# Editing an antibody Fv against a Sulfitobacter Lrp family regulator

The target is a DNA-binding Lrp family transcriptional regulator from Sulfitobacter.

Target sequence: MSTCVFIQIRCRPGTTYSVAEAIALREIHSELYSTSGDFDLMMKVYIPTDADVGVYINDNLLDIDGIERSLTTMTFKVF

Starting Fv, numbered sequentially along each chain: VH: QVQLVQSGAEVKKPGASVKVSCKAFGYTITRYNIHWVRQAPGQGLEWVGWIDFDDGDTNYAQKFQGRVTMTRDTSISTAYMELSRLRSDDTAVYYCARSPYFSAIFHIWGQGTMVTVSS VL: DIQMTQSPSSVSASVGDRVTIACRASESISYYLNWYQQRPGKAPQLLIYAASALFSGVPSRFSGSGSGTDFTLTINSLQPEDFATYYCQQYKSYPPTFGGGTKLEIK

The two are predicted to dock like this:
């Protein structure tokens, strides 16, 4: 079983495409978009329910060169 | 881990057709392309084409246009490459490889399928 | 089509050596270049993408550099498992094209 979260990613200038490539090669997302505003990428991720969300993100995402910060939005209910 | 497993070796006569399968194991809902890359004995790598596994769109190298057809069956997570009017110089190992749909970076490869075309 | 030229076509080296393999594109491909390792009888495996980005699980003794038309793969402190054929491949534009390969042999 998995939990759905949304993760917004801010990239160093000029690195958004290479960050998107790194994310895609890890195959951790269900959806990945470039976005305007304070963040450069928006991703939808299903995280195993027996995993700590923070640990999962740290181990699977945050070591990618070019990521400056991320914001994870937890979900509770689908309507 | 996604793993690509290809169908077994084929021996064909000139003029025949071959259809190679590439089955994905491991769950993913990430959009991706399946590419086909061939390698003649003792030679380098040659791109044949790709299929977008999500919508079924294809793109073929000019050399193979009109002879190759790439399809997929999403219900069994399997891509296919069919090459017709085979010639002896089509003898090669045919690999399937997975990429992100937006970049031709081949990070997962099948084990290869040897296709031998001989009289 | 963008042509990729690799050199040398083969190189002999000893365990512990530093080896450098060159790849040149017929026109600028910016940094859109991959490196693959192919062991005898096996499928290629991705080492480096985007000219210099190390793929997950690849040992840090591998590094890539270059942009535009001239690219280099470097293997520091060669190990026995590194004896293989290496291919560059551009992905700036379709069709993706490969270099002719460099065979790395044990001395």
């Amino acid at each position: 079983m998995s939990t759905c979260v949304f993760i917004q990613i801010r990239c160093r200038p000029g690195t958004t495409y290479s960050v998107a490539e790194a994310i895609a090669l890890r195959e951790i997302h269900s959806e990945l978009y470039s976005t305007s505003g304070d963040f450069d990428l928006m991703m939808k991720v299903y995280i195993p329910t027996d995993a700590d969300v923070g640990v999962y993100i740290n181990d699977n995402l945050l070591d990618i060169d070019g990521i400056e910060r991320s914001l994870t939005t937890m979900t509770f209910k689908v309507f | 881990q996604v793993q690509l497993v290809q169908s077994g070796a084929e021996v064909k006569k000139p003029g025949a057709s071959v259809k190679v399968s590439c089955k994905a194991f491991g769950y993913t809902i990430t959009r991706y392309n399946i590419h086909w890359v061939r390698q003649a004995p003792g030679q380098g790598l040659e791109w044949v084409g790709w299929i977008d596994f999500d919508d079924g769109d294809t793109n073929y190298a000019q050399k193979f246009q009109g002879r190759v057809t790439m399809t997929r069956d999403t219900s069994i997570s399997t891509a296919y490459m069919e090459l017709s009017r085979l010639r002896s110089d089509d003898t090669a190992v045919y690999y399937c490889a997975r990429s992100p749909y937006f970049s031709a970076i081949f990070h997962i490869w099948g084990q290869g399928t040897m296709v031998t075309v001989s009289s | 089509d963008i042509q990729m030229t690799q050199s040398p076509s083969s190189v002999s080296a000893s365990v512990g050596d530093r080896v450098t393999i060159a790849c040149r594109a017929s026109e600028s491909i910016s940094y859109y270049l991959n490196w693959y390792q192919q062991r005898p009888g096996k499928a290629p495996q991705l080492l480096i993408y985007a000219a210099s980005a190390l793929f997950s699980g690849v040992p840090s003794r591998f590094s890539g550099s270059g942009s535009g038309t001239d690219f280099t793969l470097t293997i520091n402190s060669l190990q026995p498992e590194d004896f293989a054929t290496y291919y560059c491949q551009q992905y700036k534009s379709y069709p993706p094209t490969f270099g002719g390969g460099t065979k790395l042999e044990i001395k």

All structures and outcomes here are computed predictions, unverified by measurement.

## Step 1: heavy-chain F102L and I105F, light-chain Y31F

These edits probably impair binding relative to the starting design, which remains the template. In that design, CDR-H3 Phe102 lies against target Tyr17, Ala20, Glu21 and Ala24, Ile105 meets target Glu21 and Leu25, and CDR-L1 Tyr31 grazes target Tyr17. Leucine may cover this helix less fully, and phenylalanine may crowd position 105, but the variant cannot be placed reliably enough to tell.

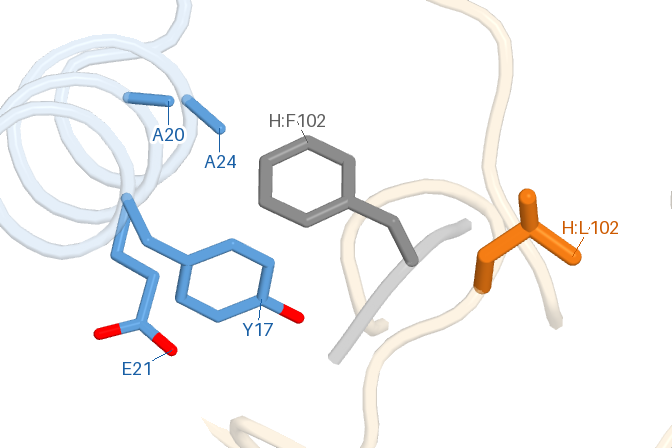
Heavy-chain F102L overlaid on the template's pose, with the old side chain gray, the new one orange, and target Tyr17, Ala20, Glu21 and Ala24 blue. These views use one predicted model apiece and draw its polar contacts as dashes; the text goes by what most predictions agree on, which may be fewer bonds.

## Step 2: heavy-chain R98N and I105M, light-chain Y91G

With these edits, modelled binding drops, and the template stands. In its CDR-H3, Arg98 forms a salt bridge with target Glu27 and Ile105 rests on the target helix, while CDR-L3 Tyr91 hydrogen-bonds to target Glu21. The variant's placement is uncertain, but removing the charge and the phenol plausibly costs each glutamate a partner.

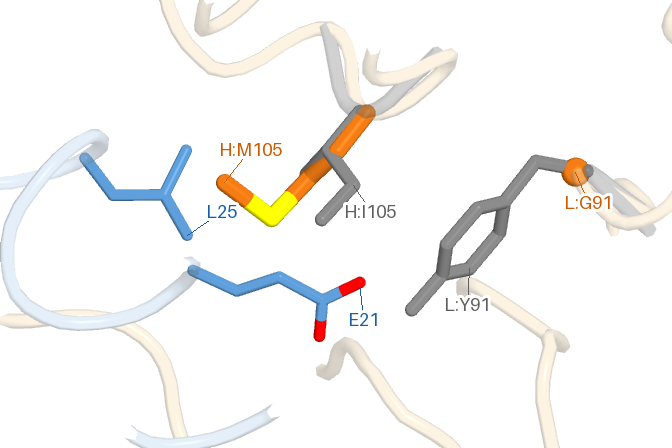
Heavy-chain I105M and light-chain Y91G overlaid on the template's pose, beside target Glu21 and Leu25.

## Step 3: heavy-chain I29S, light-chain A53Y and P96L

These edits are predicted to make the Fv a more potent binder, and it becomes the template. In CDR-L2, Tyr53 touches and hydrogen-bonds to target Ser18, where alanine had no lasting contact. CDR-H1 Ser29 keeps target Ser30 but loses Tyr46, and heavy-chain Thr30 trades a hydrogen bond to the target His29 backbone for contact with Glu27. CDR-L3 position 96 remains unengaged. The tyrosine's reach is an attractive explanation, although it is not tested alone.

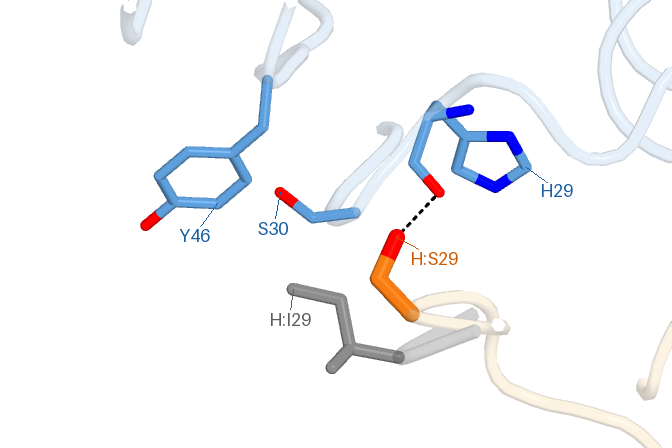
Heavy-chain I29S with target His29, Ser30 and Tyr46.

## Step 4: heavy-chain T28I and S29G, light-chain Y53K

Following these edits, the Fv is expected to bind about as strongly as before, so the template is kept. Light-chain Lys53 only brushes target Ser18, and heavy-chain Gly29 only brushes target Ser30. Heavy-chain positions 28 and 30 lose touch with target Glu27. The thinner contacts do not explain the unchanged outcome.

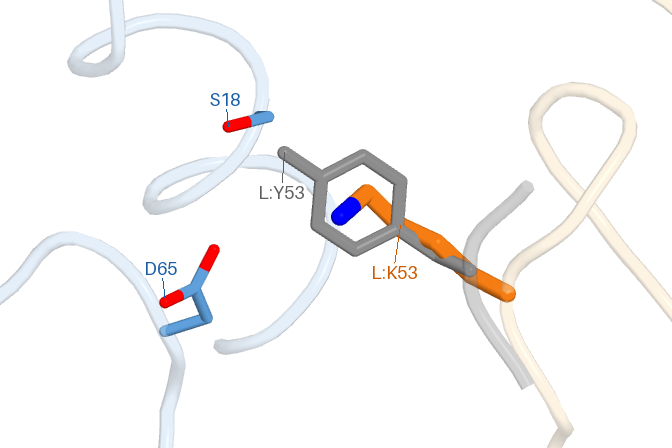
Light-chain Y53K with target Ser18 and Asp65.

## Step 5: heavy-chain H107Y, light-chain Y32K

Compared with the template, this variant is computed to bind better, and both edits carry forward. CDR-H3 Tyr107, like histidine, touches target Leu25 and Glu27 and hydrogen-bonds to the latter. CDR-L1 Lys32 gives up the tyrosine's contact with target Tyr17, and heavy-chain Phe102 and Ser103 also lose their hold on that residue. These losses leave the gain unexplained.

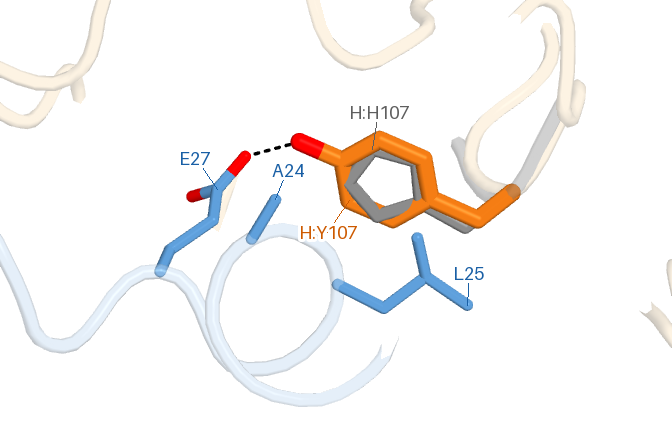
Heavy-chain H107Y with target Ala24, Leu25 and Glu27.

## Step 6: heavy-chain S29N, T30V and D55S

Once these edits are made, the Fv is predicted to bind much as before, and they are set aside. In CDR-H1, Asn29 still meets target Ser30, and Val30, shaped much like threonine, still meets target Glu27 and His29. CDR-H2 position 55 has no persistent contact in either form.

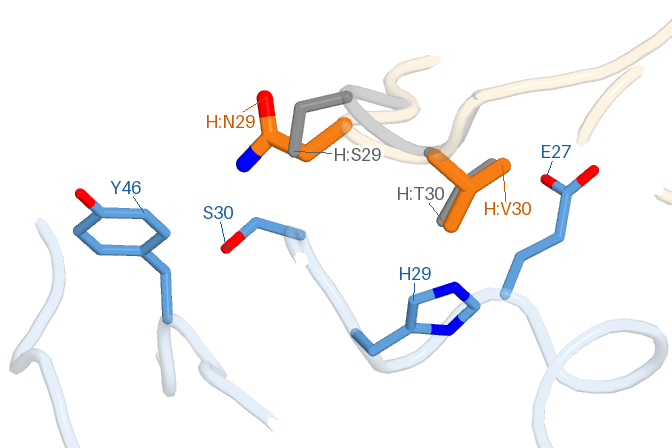
Heavy-chain T30V and S29N with target Glu27, His29, Ser30 and Tyr46.

## Step 7: heavy-chain S99A

S99A probably makes no difference to predicted binding, and the template keeps serine. Neither side chain at this CDR-H3 position engages the target, so the hydroxyl appears dispensable.

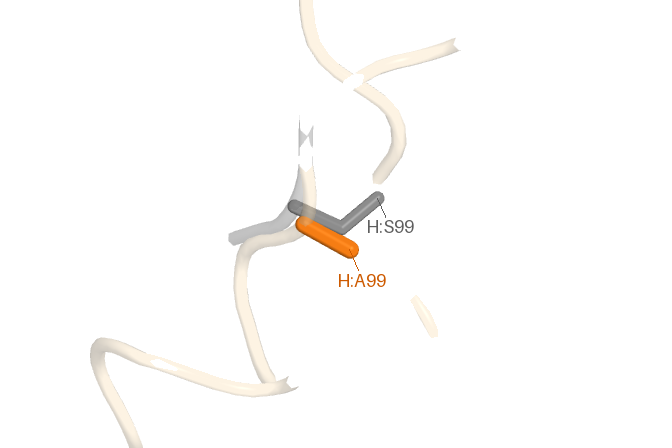
Heavy-chain S99A, with no target residue near enough to draw.

## Step 8: heavy-chain T28K and D52S, light-chain F55L

With these edits, modelled binding rises, giving a new template. CDR-H1 Thr28 only skimmed target Glu27, whereas the longer lysine hydrogen-bonds to target Tyr56. Nearby contacts shift: heavy-chain Val2 gains target Glu27, heavy-chain Tyr32 settles against target Ala24 and bonds to its backbone, and heavy-chain Thr30 leaves target Glu27 and His29.

CDR-L2 Leu55 preserves the hydrophobic contact with target Leu25, and CDR-H2 position 52 stays unengaged. The rearrangement around CDR-H1 may supply the gain, but no single edit can be credited.

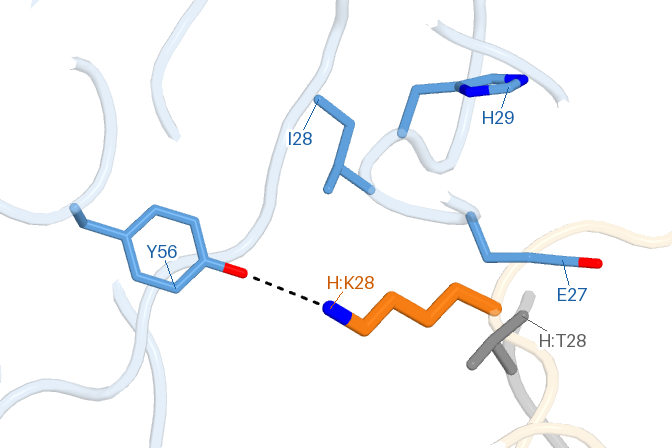
Heavy-chain T28K with target Glu27, Ile28, His29 and Tyr56.

## Step 9: heavy-chain Y107H

Y107H is predicted to make the Fv a more potent binder, and the reversion enters the template. Histidine retains the contact with target Leu25 and the hydrogen bond to Glu27, without tyrosine's packing against that glutamate. Light-chain Tyr49 also loses contact with target Glu21. The smaller ring may fit more comfortably, though the contacts show no clear cause. This isolated edit suggests that the gain in step 5 comes from light-chain Y32K, although the background has since changed.

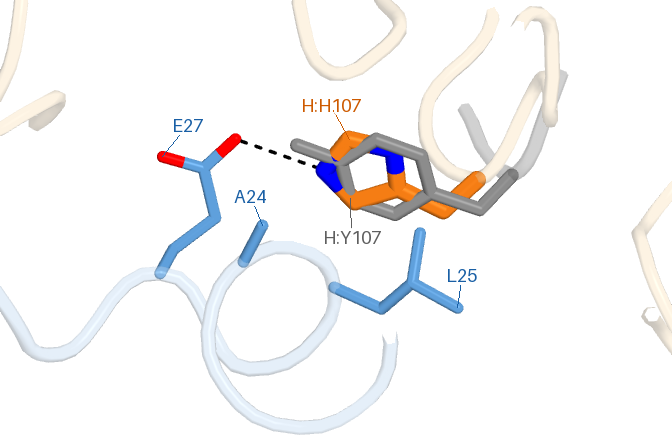
Heavy-chain Y107H with target Ala24, Leu25 and Glu27.

## Step 10: heavy-chain S29P

Following S29P, the Fv is expected to bind far more weakly, so serine stays. Proline still touches target Ser30, but other heavy-chain contacts change: Lys28 moves from target Ile28 to Glu27, Val2 loses target Glu27, and Tyr32 loses its bond to the target Ala24 backbone. Proline restricts the backbone and lacks an amide hydrogen, so it may distort CDR-H1 even while keeping its own contact.

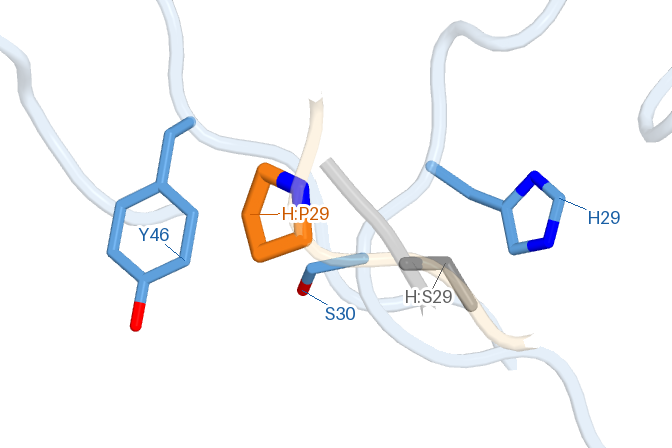
Heavy-chain S29P with target His29, Ser30 and Tyr46.

## Step 11: heavy-chain K28R and P100V

Against the template, this variant is computed to bind far worse and is dropped. Where Lys28 rested on target Ile28, arginine makes only glancing contacts. In CDR-H3, Pro100 spanned target Ala24 and Leu25, but valine keeps only Ala24. Heavy-chain Tyr32 also loses its packing and hydrogen bond at target Ala24. Proline's rigidity may help shape CDR-H3, though either edit could cause the decline.

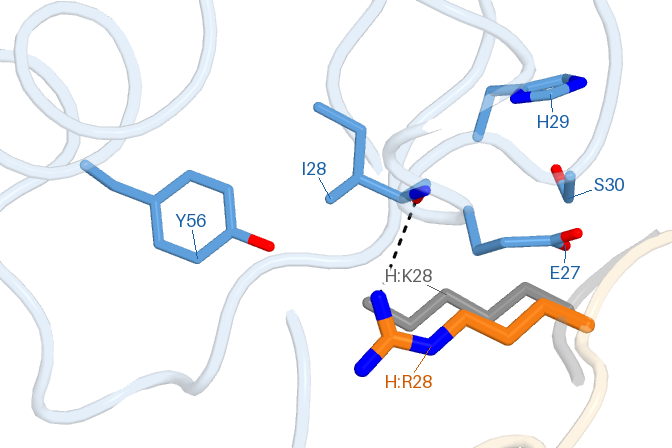
Heavy-chain K28R with target Glu27, Ile28, His29, Ser30 and Tyr56.

## Step 12: heavy-chain K28A, S29Y and P100Y

Once these edits are made, the Fv is predicted to bind far more loosely, and the template stands. The original residues touch target Ile28, Ser30 and the Ala24–Leu25 pair, respectively. No dependable arrangement emerges for the variant, so crowding by the bulky tyrosines and loss of the lysine's reach are only possible causes.

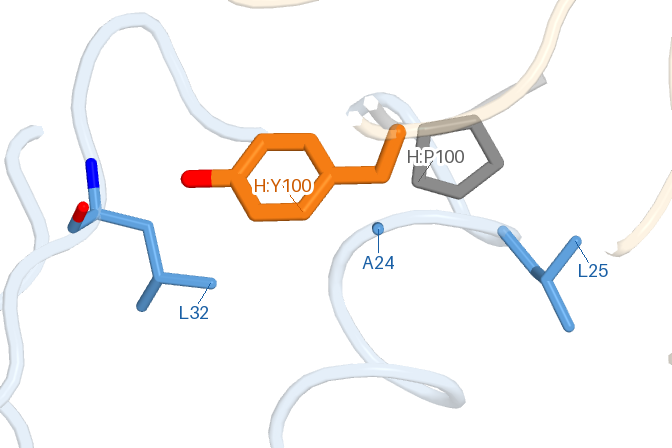
Heavy-chain P100Y overlaid on the template's pose, beside target Ala24, Leu25 and Leu32.

## Step 13: heavy-chain S29Y and S103R

The prediction for this pair is a large impairment, and neither edit is kept. In the template, Ser29 meets target Ser30 and CDR-H3 Ser103 hydrogen-bonds to target Glu21. Arginine could in principle pair with that glutamate, but complementary charge helps only if the side chain fits. Either replacement may be too large, although the variant's contacts cannot be assigned.

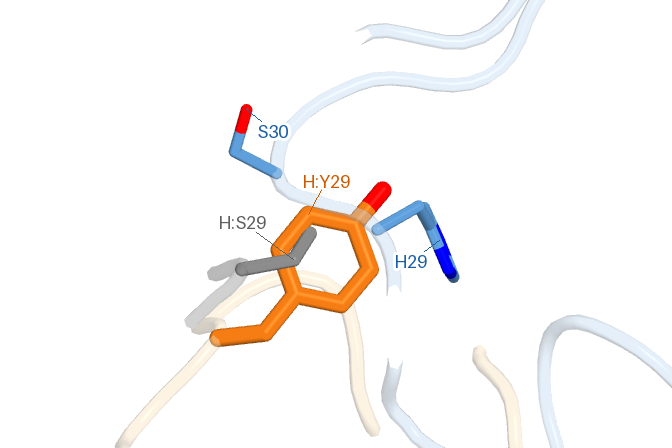
Heavy-chain S29Y with target His29 and Ser30.

## Step 14: heavy-chain S103F, light-chain Y91N

With these edits, modelled binding falls, leaving the template unchanged. Both original residues hydrogen-bond to target Glu21. Phe103 lies against target Ala20 and Glu21 but has no side-chain donor, and the shorter Asn91 loses contact. Heavy-chain Phe102 also loses target Ala20 and Glu21, and heavy-chain Lys28 loses target Ile28. Covering a carboxylate while removing its polar partners is a likely cost.

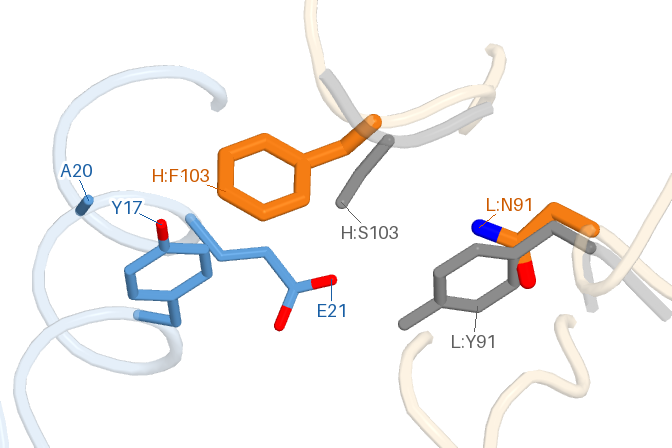
Heavy-chain S103F and light-chain Y91N with target Tyr17, Ala20 and Glu21.

## Step 15: heavy-chain Y27R and S29N, light-chain L55I

These edits are predicted to make the Fv a far less potent binder and are discarded. CDR-H1 Tyr27 only grazed target Glu27, whereas arginine lies along target Glu27 and Ile28 and hydrogen-bonds to their backbone. Asn29 exchanges target Ser30 for a bond to the His29 backbone, and light-chain Ile55 keeps target Leu25. Heavy-chain Lys28 loses target Ile28, but the contacts do not readily explain so large a decline. Added hydrogen bonds need not improve an interface.

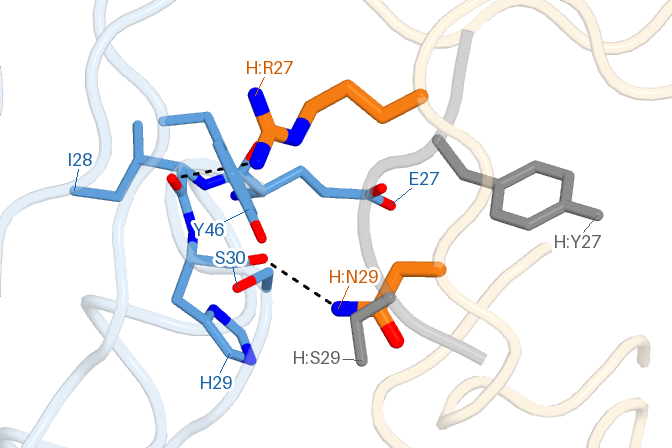
Heavy-chain Y27R and S29N with target Glu27, Ile28, His29, Ser30 and Tyr46.

## Step 16: heavy-chain K28T and H107Y, light-chain Y53G

Following these edits, the Fv is expected to bind more weakly, and the template is retained. Thr28 replaces lysine's contact on target Ile28 with hydrogen bonds to the Glu27 and His29 backbone. Tyr107 again presses against target Glu27, and light-chain Gly53 loses target Ser18. Heavy-chain Tyr32 and Arg98 lose their packing against target Ala24 and Glu27, respectively. The result agrees with step 9's preference for histidine, but all three edits may contribute.

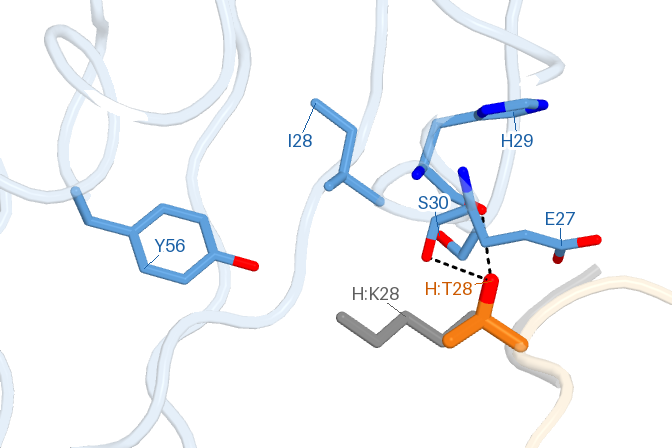
Heavy-chain K28T with target Glu27, Ile28, His29, Ser30 and Tyr56.

## The retained edits and the target's preferences

The best design is the template from step 9, predicted to bind far better than the start, with a confidently modelled interface. It carries heavy-chain T28K, I29S and D52S, and light-chain Y32K, A53Y, F55L and P96L.

Final Fv: VH: QVQLVQSGAEVKKPGASVKVSCKAFGYKSTRYNIHWVRQAPGQGLEWVGWISFDDGDTNYAQKFQGRVTMTRDTSISTAYMELSRLRSDDTAVYYCARSPYFSAIFHIWGQGTMVTVSS VL: DIQMTQSPSSVSASVGDRVTIACRASESISYKLNWYQQRPGKAPQLLIYAASYLLSGVPSRFSGSGSGTDFTLTINSLQPEDFATYYCQQYKSYPLTFGGGTKLEIK

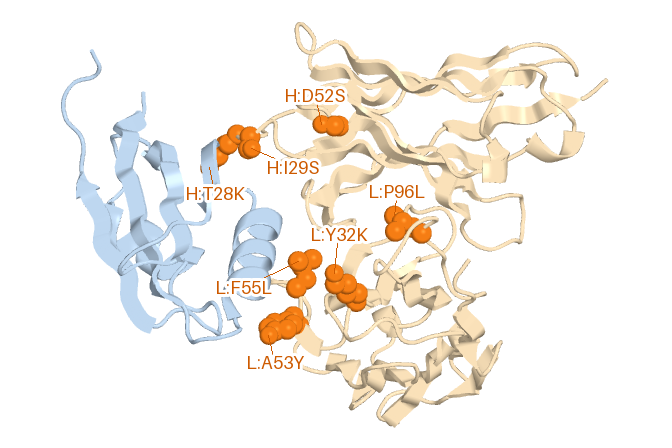
The final complex, with the target pale blue, the binder pale orange, and side chains that differ from the start as orange spheres.

The predictions favor nonpolar and aromatic cover for the target helix from Tyr17 to Leu25. Heavy-chain Pro100, Phe102 and Ile105 provide it together with light-chain Tyr49, Tyr53 and Leu55, while heavy-chain Tyr32 bonds to the target Ala24 backbone.

They also favor polar partners for the target's glutamates. Glu21 takes hydroxyl donors from heavy-chain Ser103 and light-chain Tyr91. Glu27 takes a positive charge from heavy-chain Arg98 and a hydrogen bond from His107, which is preferred to tyrosine when compared alone. Beside target Ile28 and Ser30, the favored design has lysine at heavy-chain position 28 and a small residue, serine, at 29.

The clearest edit to avoid is proline at heavy-chain position 29. Combinations that put bulky residues at heavy-chain 29 or 103, replace heavy-chain Tyr27, Pro100 or Phe102, or strip the glutamates of their partners are also predicted to weaken binding, although each edit's share remains unresolved.